The target is a penicillin-binding protein from Bacillaceae, or possibly one domain of it. The site spans a helical segment, several strands and nearby loops, and the binder is an antibody Fv.

Target sequence: MSRDHKCVCDQLERLQPGTQVDVFLNGNLLEDLIFTNFNLDTFCATFVEVGEETGGNIIVLDCRDIQALRIE

Starting design: VH: QVQLVQSGAEVKKPGSSVKVSCKASGGTFSDLTINWVRQAPGQGLEWMGGIIVRYGITNYAQKFQGRVTITADKSTSTAYMELSSLRSEDTAVYYCARVLGESFAIGSGLDVWGQGTTVTVSS VL: QSVLTQPPSASGTPGQRVTISCSGSSSNIGDVGVNWYQQLPGTAPKLLIYDSNKRPSGVPDRFSGSKSGTSASLAISGLQSEDEADYYCAAWDSSLKAGVFGGGIKLTVL

This is the structural model for those sequences.
Amino acid sequence: MSRDHKCVCDQLERLQPGTQVDVFLNGNLLEDLIFTNFNLDTFCATFVEVGEETGGNIIVLDCRDIQALRIE
Amino acid sequence: QVQLVQSGAEVKKPGSSVKVSCKASGGTFSDLTINWVRQAPGQGLEWMGGIIVRYGITNYAQKFQGRVTITADKSTSTAYMELSSLRSEDTAVYYCARVLGESFAIGSGLDVWGQGTTVTVSS
Amino acid sequence: QSVLTQPPSASGTPGQRVTISCSGSSSNIGDVGVNWYQQLPGTAPKLLIYDSNKRPSGVPDRFSGSKSGTSASLAISGLQSEDEADYYCAAWDSSLKAGVFGGGIKLTVL
């Protein structure tokens, strides 16, 4: 049976803001993200894409959909 | 090689604010993560907060939440720390420091430090 | 009142090996790497060790770090008079969502 959250959610709750990660989701790799914050009540994890000069694209993911984190 | 040069000493009255500057040179300012650490006379180091310059992402120690504001001005390669509602307990040397270049995470190892800025709060 | 606990002082004689301890918890040292700083009187801190056991360029290899469980250690071998300083451990604390320091330890070299 599925559970309410995965170990990835617990890991994001502990992660330092500014940590660079890669995210595996649905068999796809999203590379070069900067973790900014995580809300365990909503399961929303917020990241910024690397490579933008300023105001890089913001990506919001449900931590329960993330298959793996690679912490660089 | 990155260098950090801070603004000069300040004497402040209780209830006022102080804004300390930290000018970076010798690197790409947008790639820096700057932390602020203070040290009261005869006391240990105390972490205040930090900023990831490129994205303006900040994090503050709970003790200073609501009183501290950390900003960065990319056009002048200068970070700032502003502390409001000053009290005598805020008398300290205030340091800026960058996170070691292999990590941008706030609160990681700090390998380049400014010279420190003495702030004295007295009536 | 420091989140990380260090003894207030330690001493040694030139040539000795000295070990300086730092105690934390599962929310800091138990979870992440430890940094060590040396502070000479009247100067800014200097990074000696990061990520528990790595040395920045220019730090002599007689400084070494380790951690086990929720505790960390800084070892200084071949102690020299210029090693007389204050030493701080530091880590990220996931409960506080903040960096934390030890209270510092004054090392005296006889």

All structures and binding effects here are predicted from modelled interfaces, not measured. Binder residues carry H: or L: for the heavy or light chain, and target residues have no prefix. Numbering is sequential along each chain rather than following an antibody scheme.

At the start, CDR-H2 rests against G18, T36 and V48, CDR-H3 meets Q16 and P17, and the light chain reaches those two along with E13 and R14. Each variant is built on and compared with the reference, the best design so far.

The binder bearing H:F104M and L:S94Y is predicted to engage the target more tightly than the starting design does. In CDR-H3, H:F104 only grazes G18, whereas the flexible methionine lies against hydrophobic I34. In CDR-L3, tyrosine keeps serine's contact with R14 and offers a broader surface, while L:K97 loses its salt bridge to E13. Either edit could account for the gain, and both enter the reference.

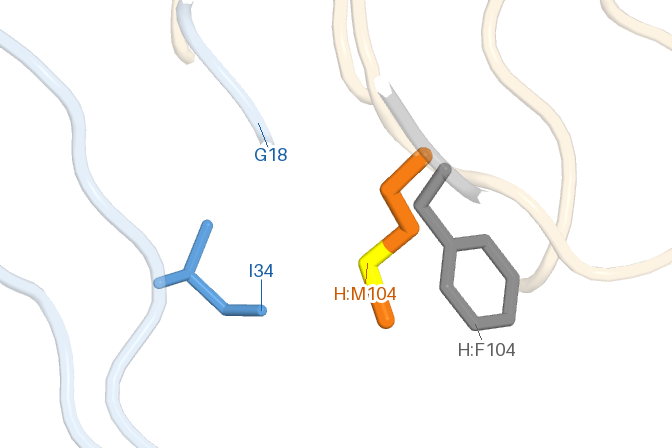
H:F104M beside G18 and I34, with the old side chain gray, the new one orange and target residues blue. These views use one predicted model apiece and draw its polar contacts as dashes; the discussion ignores those that don't recur across predictions.

H:Y55V, in CDR-H2, is predicted to favor complex formation. Tyrosine contacts V48, while valine contacts both I34 and V48. H:I52 also settles against P17 and G18, and H:R54 against V50, although two hydrogen bonds to Q16 and the salt bridge from L:D31 to R14 disappear. A compact side chain may let the loop sit closer to this hydrophobic patch. The edit is kept.

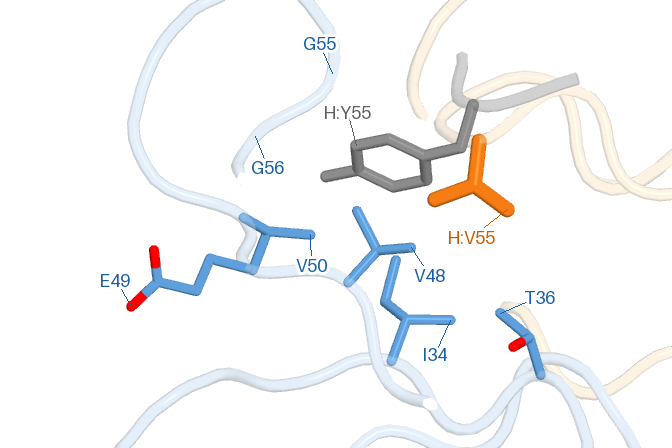
H:Y55V with nearby target residues, including I34, T36, V48 and V50.

With H:I106F, predicted binding worsens. This CDR-H3 isoleucine rests on P17, and their backbones share a hydrogen bond. Phenylalanine loses both interactions and merely brushes Q16, while H:I52 and H:R54 lose their packing. The ring probably fits poorly enough to displace the backbone, so the reference keeps isoleucine.

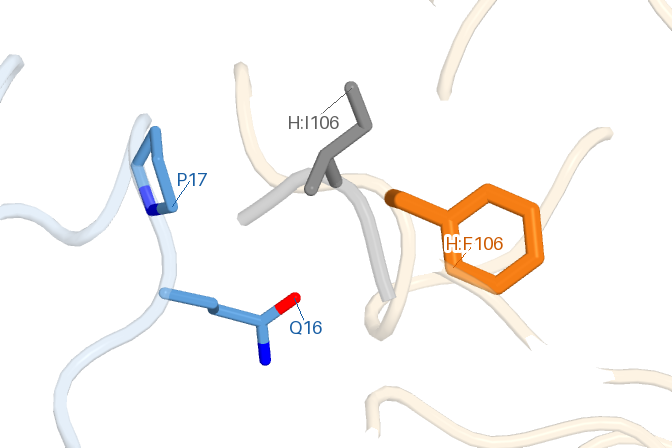
H:I106F beside Q16 and P17.

The pairing of H:R54G and H:M104Y is computed to be strongly unfavorable. Glycine gives up arginine's contact with V50 and may loosen CDR-H2. Tyrosine retains I34 and adds G18, but H:I52 leaves P17 and the hydrogen bonds to Q16 rearrange. The cost cannot be assigned to one edit, and neither is kept.

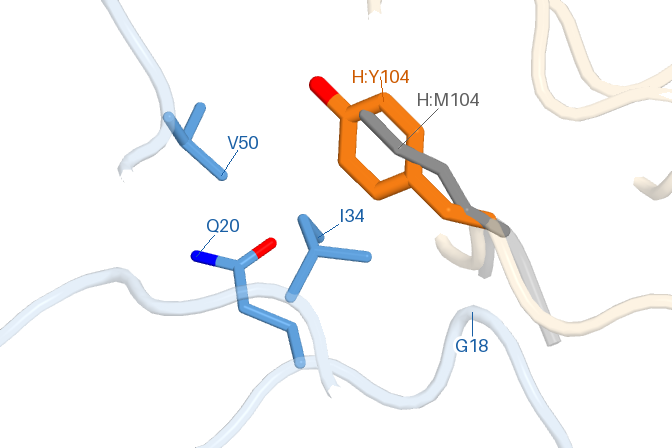
H:M104Y among G18, Q20, I34 and V50.

The binder bearing H:A105T and L:W92M is expected to engage the target far less tightly than the reference does. In the reference, H:A105 touches Q16 and shares a backbone hydrogen bond with G18, while L:W92 covers Q16 and P17. The variant cannot be placed reliably, so there are no new contacts to interpret. Crowding by threonine and loss of the broad tryptophan ring are both plausible causes. The reference stands.

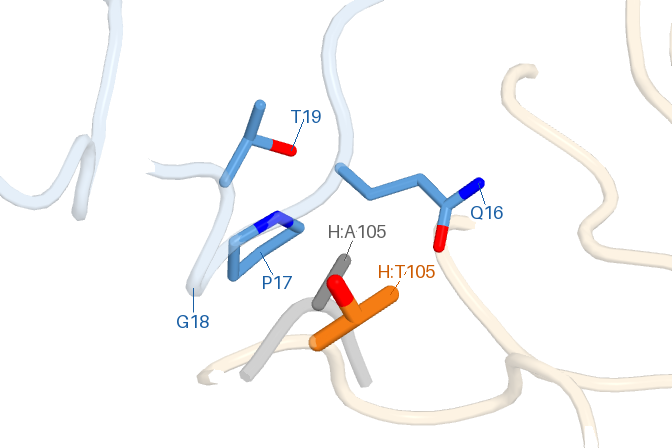
H:A105T near Q16, P17, G18 and T19, with the variant laid onto the reference pose.

Together, H:I52S and L:Y94D are predicted to disfavor complex formation strongly. Isoleucine lies against P17 and G18, but serine scarcely reaches G18. Aspartate stays against R14 and adds a salt bridge to it. An exposed charge pair competes with water, so it may not repay the nonpolar surface removed at these two positions. Both edits are dropped.

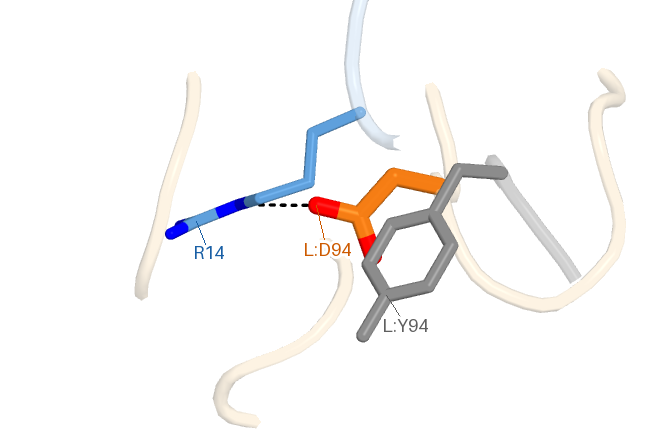
L:Y94D beside R14.

With H:I57V and L:D31G, predicted binding improves. Valine preserves the CDR-H2 contact with T36, and glycine removes a CDR-L1 side chain that only skims R14. The new contacts arise elsewhere: the H:S108 backbone bonds to Q16, L:Y94 reaches E13, and L:K97 bonds to N37. Trimming one or both side chains may help the neighbors settle. Both edits join the reference.

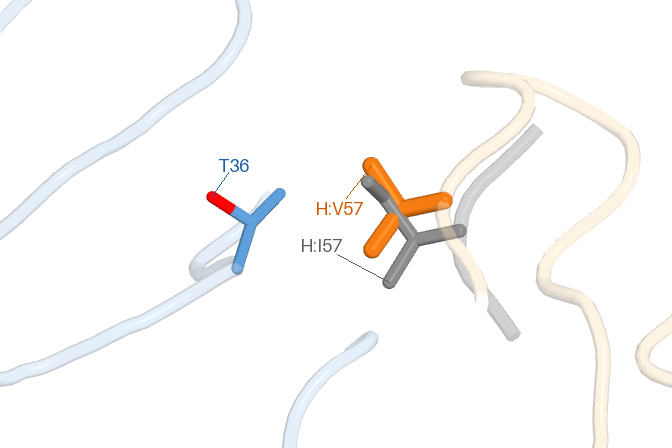
H:I57V beside T36.

L:V32L has essentially no computed effect on binding. Valine and leucine both make only glancing contact with R14 and Q16, suggesting that extra hydrocarbon offers little to these polar neighbors. The reference is unchanged.

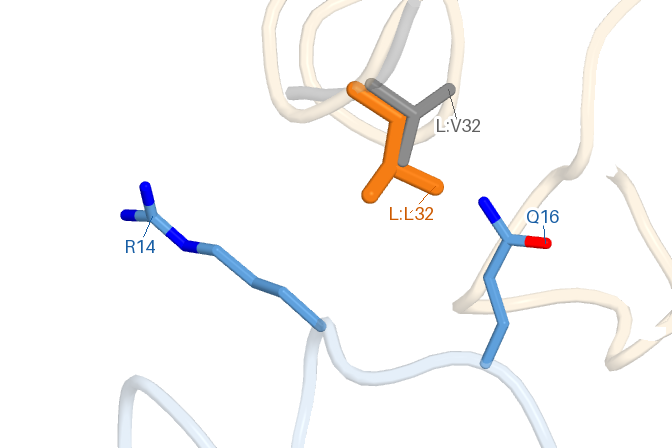
L:V32L beside R14 and Q16.

The binder bearing L:V32Q is predicted to hold the target more tightly than the reference does. Where valine hardly reaches, glutamine forms hydrogen bonds with Q16 and the backbone of R14. Its amide can both donate and accept, and since the larger leucine brings no gain, that polarity probably matters more than size alone. The edit is carried forward.

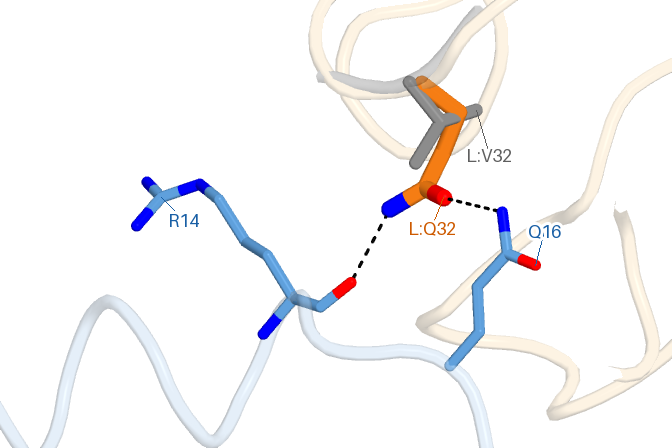
L:V32Q beside R14 and Q16.

H:A105Y is expected to disfavor complex formation strongly. Tyrosine keeps alanine's contact with Q16 and adds T19, but the H:G107 backbone loses its bond to Q16, H:I52 leaves P17, and H:R54 leaves I34. The ring seems to act as a wedge, gaining a local contact at the expense of two loops. Alanine stays.

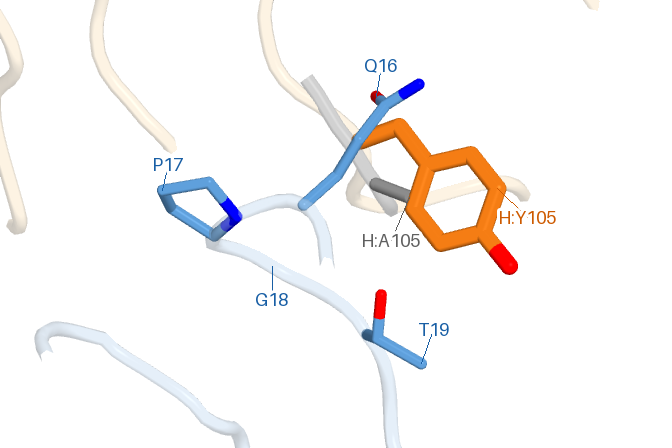
H:A105Y among Q16, P17, G18 and T19.

With H:S108R, predicted binding holds about level. Both residues bond to Q16 through the backbone, which may explain why such different side chains are tolerated. An added contact between H:M104 and G18 brings no clear benefit, and serine remains.

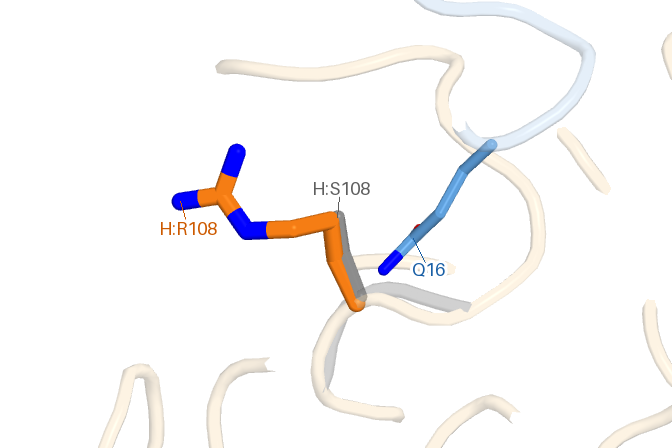
H:S108R beside Q16.

H:R54K is computed to be roughly neutral. Arginine leans on I34, whereas lysine leans on V50. Both are long and positively charged, and one hydrophobic contact appears to substitute for the other. The reference retains arginine.

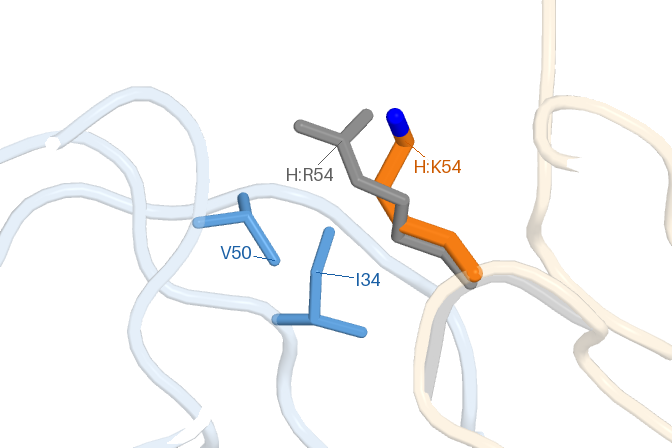
H:R54K beside I34 and V50.

The binder bearing H:V55S and L:Y94E is predicted to engage the target much less tightly. Small, polar serine trades valine's packing against I34 and V48 for marginal contact with T36 and V48. Glutamate forms a salt bridge with R14 but lacks tyrosine's contact with E13, and L:Q32 loses its bond to the R14 backbone. Again an acid at this position fails to rescue a pair of edits, though its own effect is not isolated. Neither is kept.

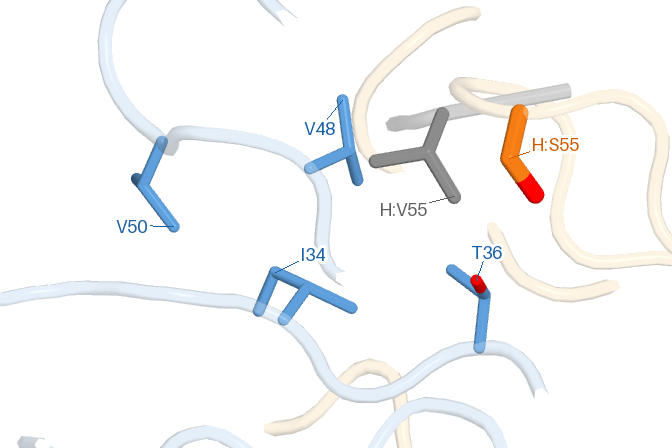
H:V55S among I34, T36, V48 and V50.

In the model, H:V55W with L:K97N strongly disfavors complex formation. Tryptophan adds V50 to valine's contacts, yet H:R54 and H:M104 both lose I34 and H:I52 loses G18, which suggests crowding. The shorter asparagine gives up lysine's hydrogen bond to the F38 backbone and only brushes P17. Either change could be costly, and the reference stands.

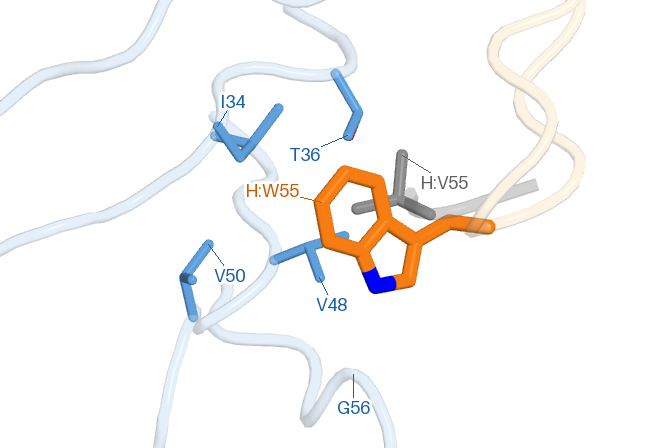
H:V55W among I34, T36, V48, V50 and G56.

With H:V55L and H:N59M, predicted binding worsens. Leucine contacts I34 and V48 just as valine does, and methionine rests against P17, which asparagine hardly reaches. H:R54 loses I34 while H:M104 gains G18. These contacts do not readily explain the decline, and both edits are dropped.

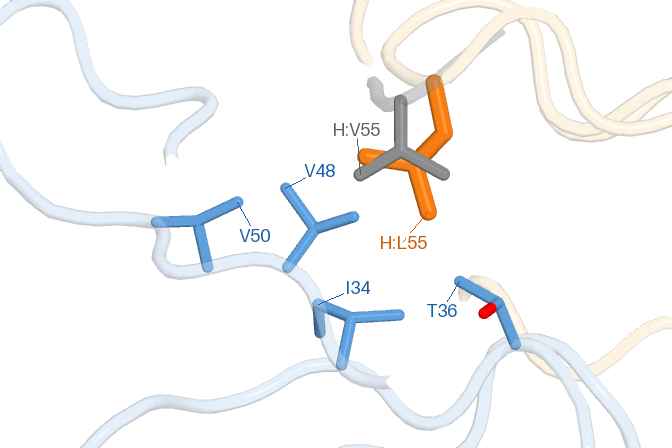
H:V55L among I34, T36, V48 and V50.

L:Y94R is computed to be highly unfavorable. Tyrosine spans E13 and R14, while arginine contacts only R14, and H:R54 also loses I34. Replacing the aromatic surface with a positive charge beside the positive R14 is a likely cause. Tyrosine stays.

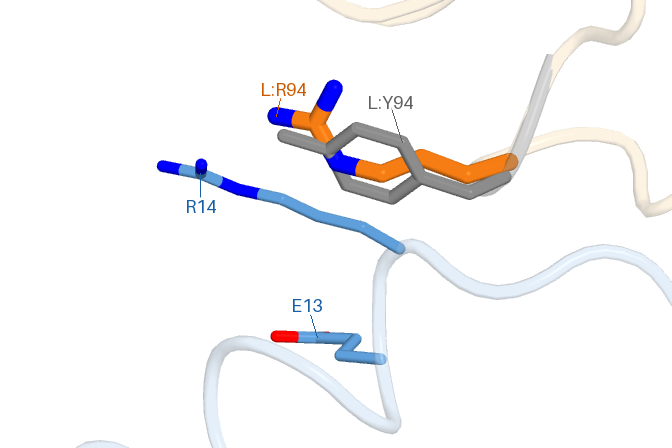
L:Y94R beside E13 and R14.

The binder bearing H:A105T and H:G107T is predicted to engage the target far less tightly. Both positions keep their contacts with Q16, but H:I52 loses P17 and G18, and H:R54 loses I34. Branched side chains in place of these small residues may reshape CDR-H3 and push CDR-H2 away. The two effects cannot be separated, and neither edit is kept.

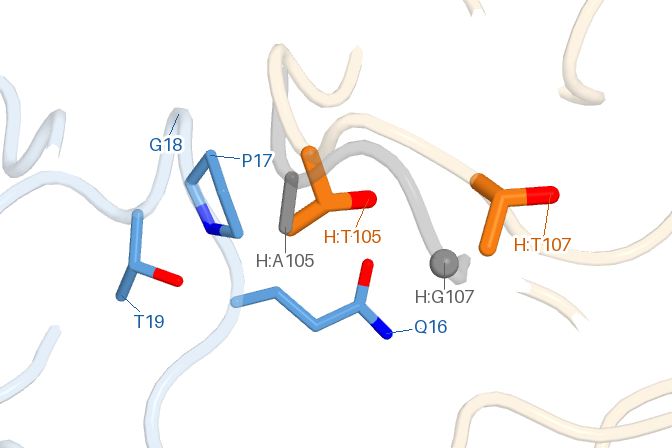
H:A105T and H:G107T near Q16, P17, G18 and T19.

The best design overall carries H:Y55V, H:I57V, H:F104M, L:D31G, L:V32Q and L:S94Y. It is predicted to bind far better than the starting design, and its interface is modelled with confidence.

Final design: VH: QVQLVQSGAEVKKPGSSVKVSCKASGGTFSDLTINWVRQAPGQGLEWMGGIIVRVGVTNYAQKFQGRVTITADKSTSTAYMELSSLRSEDTAVYYCARVLGESMAIGSGLDVWGQGTTVTVSS VL: QSVLTQPPSASGTPGQRVTISCSGSSSNIGGQGVNWYQQLPGTAPKLLIYDSNKRPSGVPDRFSGSKSGTSASLAISGLQSEDEADYYCAAWDYSLKAGVFGGGIKLTVL

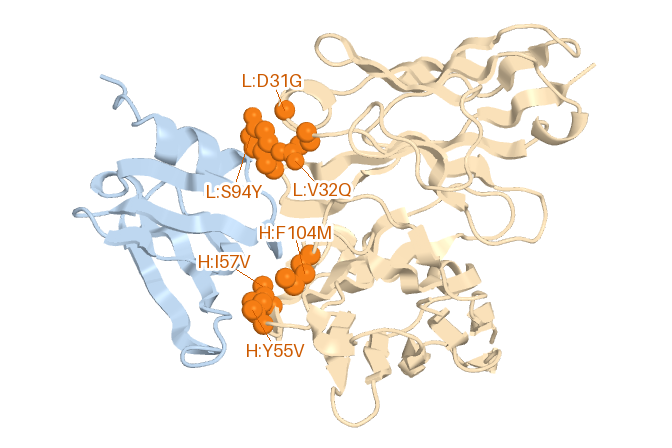
The whole final complex, with the target pale blue, the binder pale orange and side chains that differ from the start as orange spheres.

On the strand surface around I34, T36 and V48, the predictions favor modest hydrophobic side chains. H:V55 has the clearest support, while H:V57 and H:M104 each enter alongside another edit. H:R54 can equally be lysine.

Around Q16, P17 and G18, they favor a close fit, with packing from H:I52, H:I106 and L:W92, small residues at H:A105 and H:G107, and backbone hydrogen bonds from CDR-H3. Single edits support H:A105 and H:I106 directly, while the evidence for the others comes from pairs. Toward E13 and R14, they favor the hydrogen-bonding amide of L:Q32 and the aromatic ring of L:Y94.

The predictions argue against aromatic bulk in place of H:V55, H:A105 or H:I106, and against arginine in place of L:Y94. They also disfavor giving up hydrophobic packing for a salt bridge to R14, or gaining one local contact while neighboring loops lose several.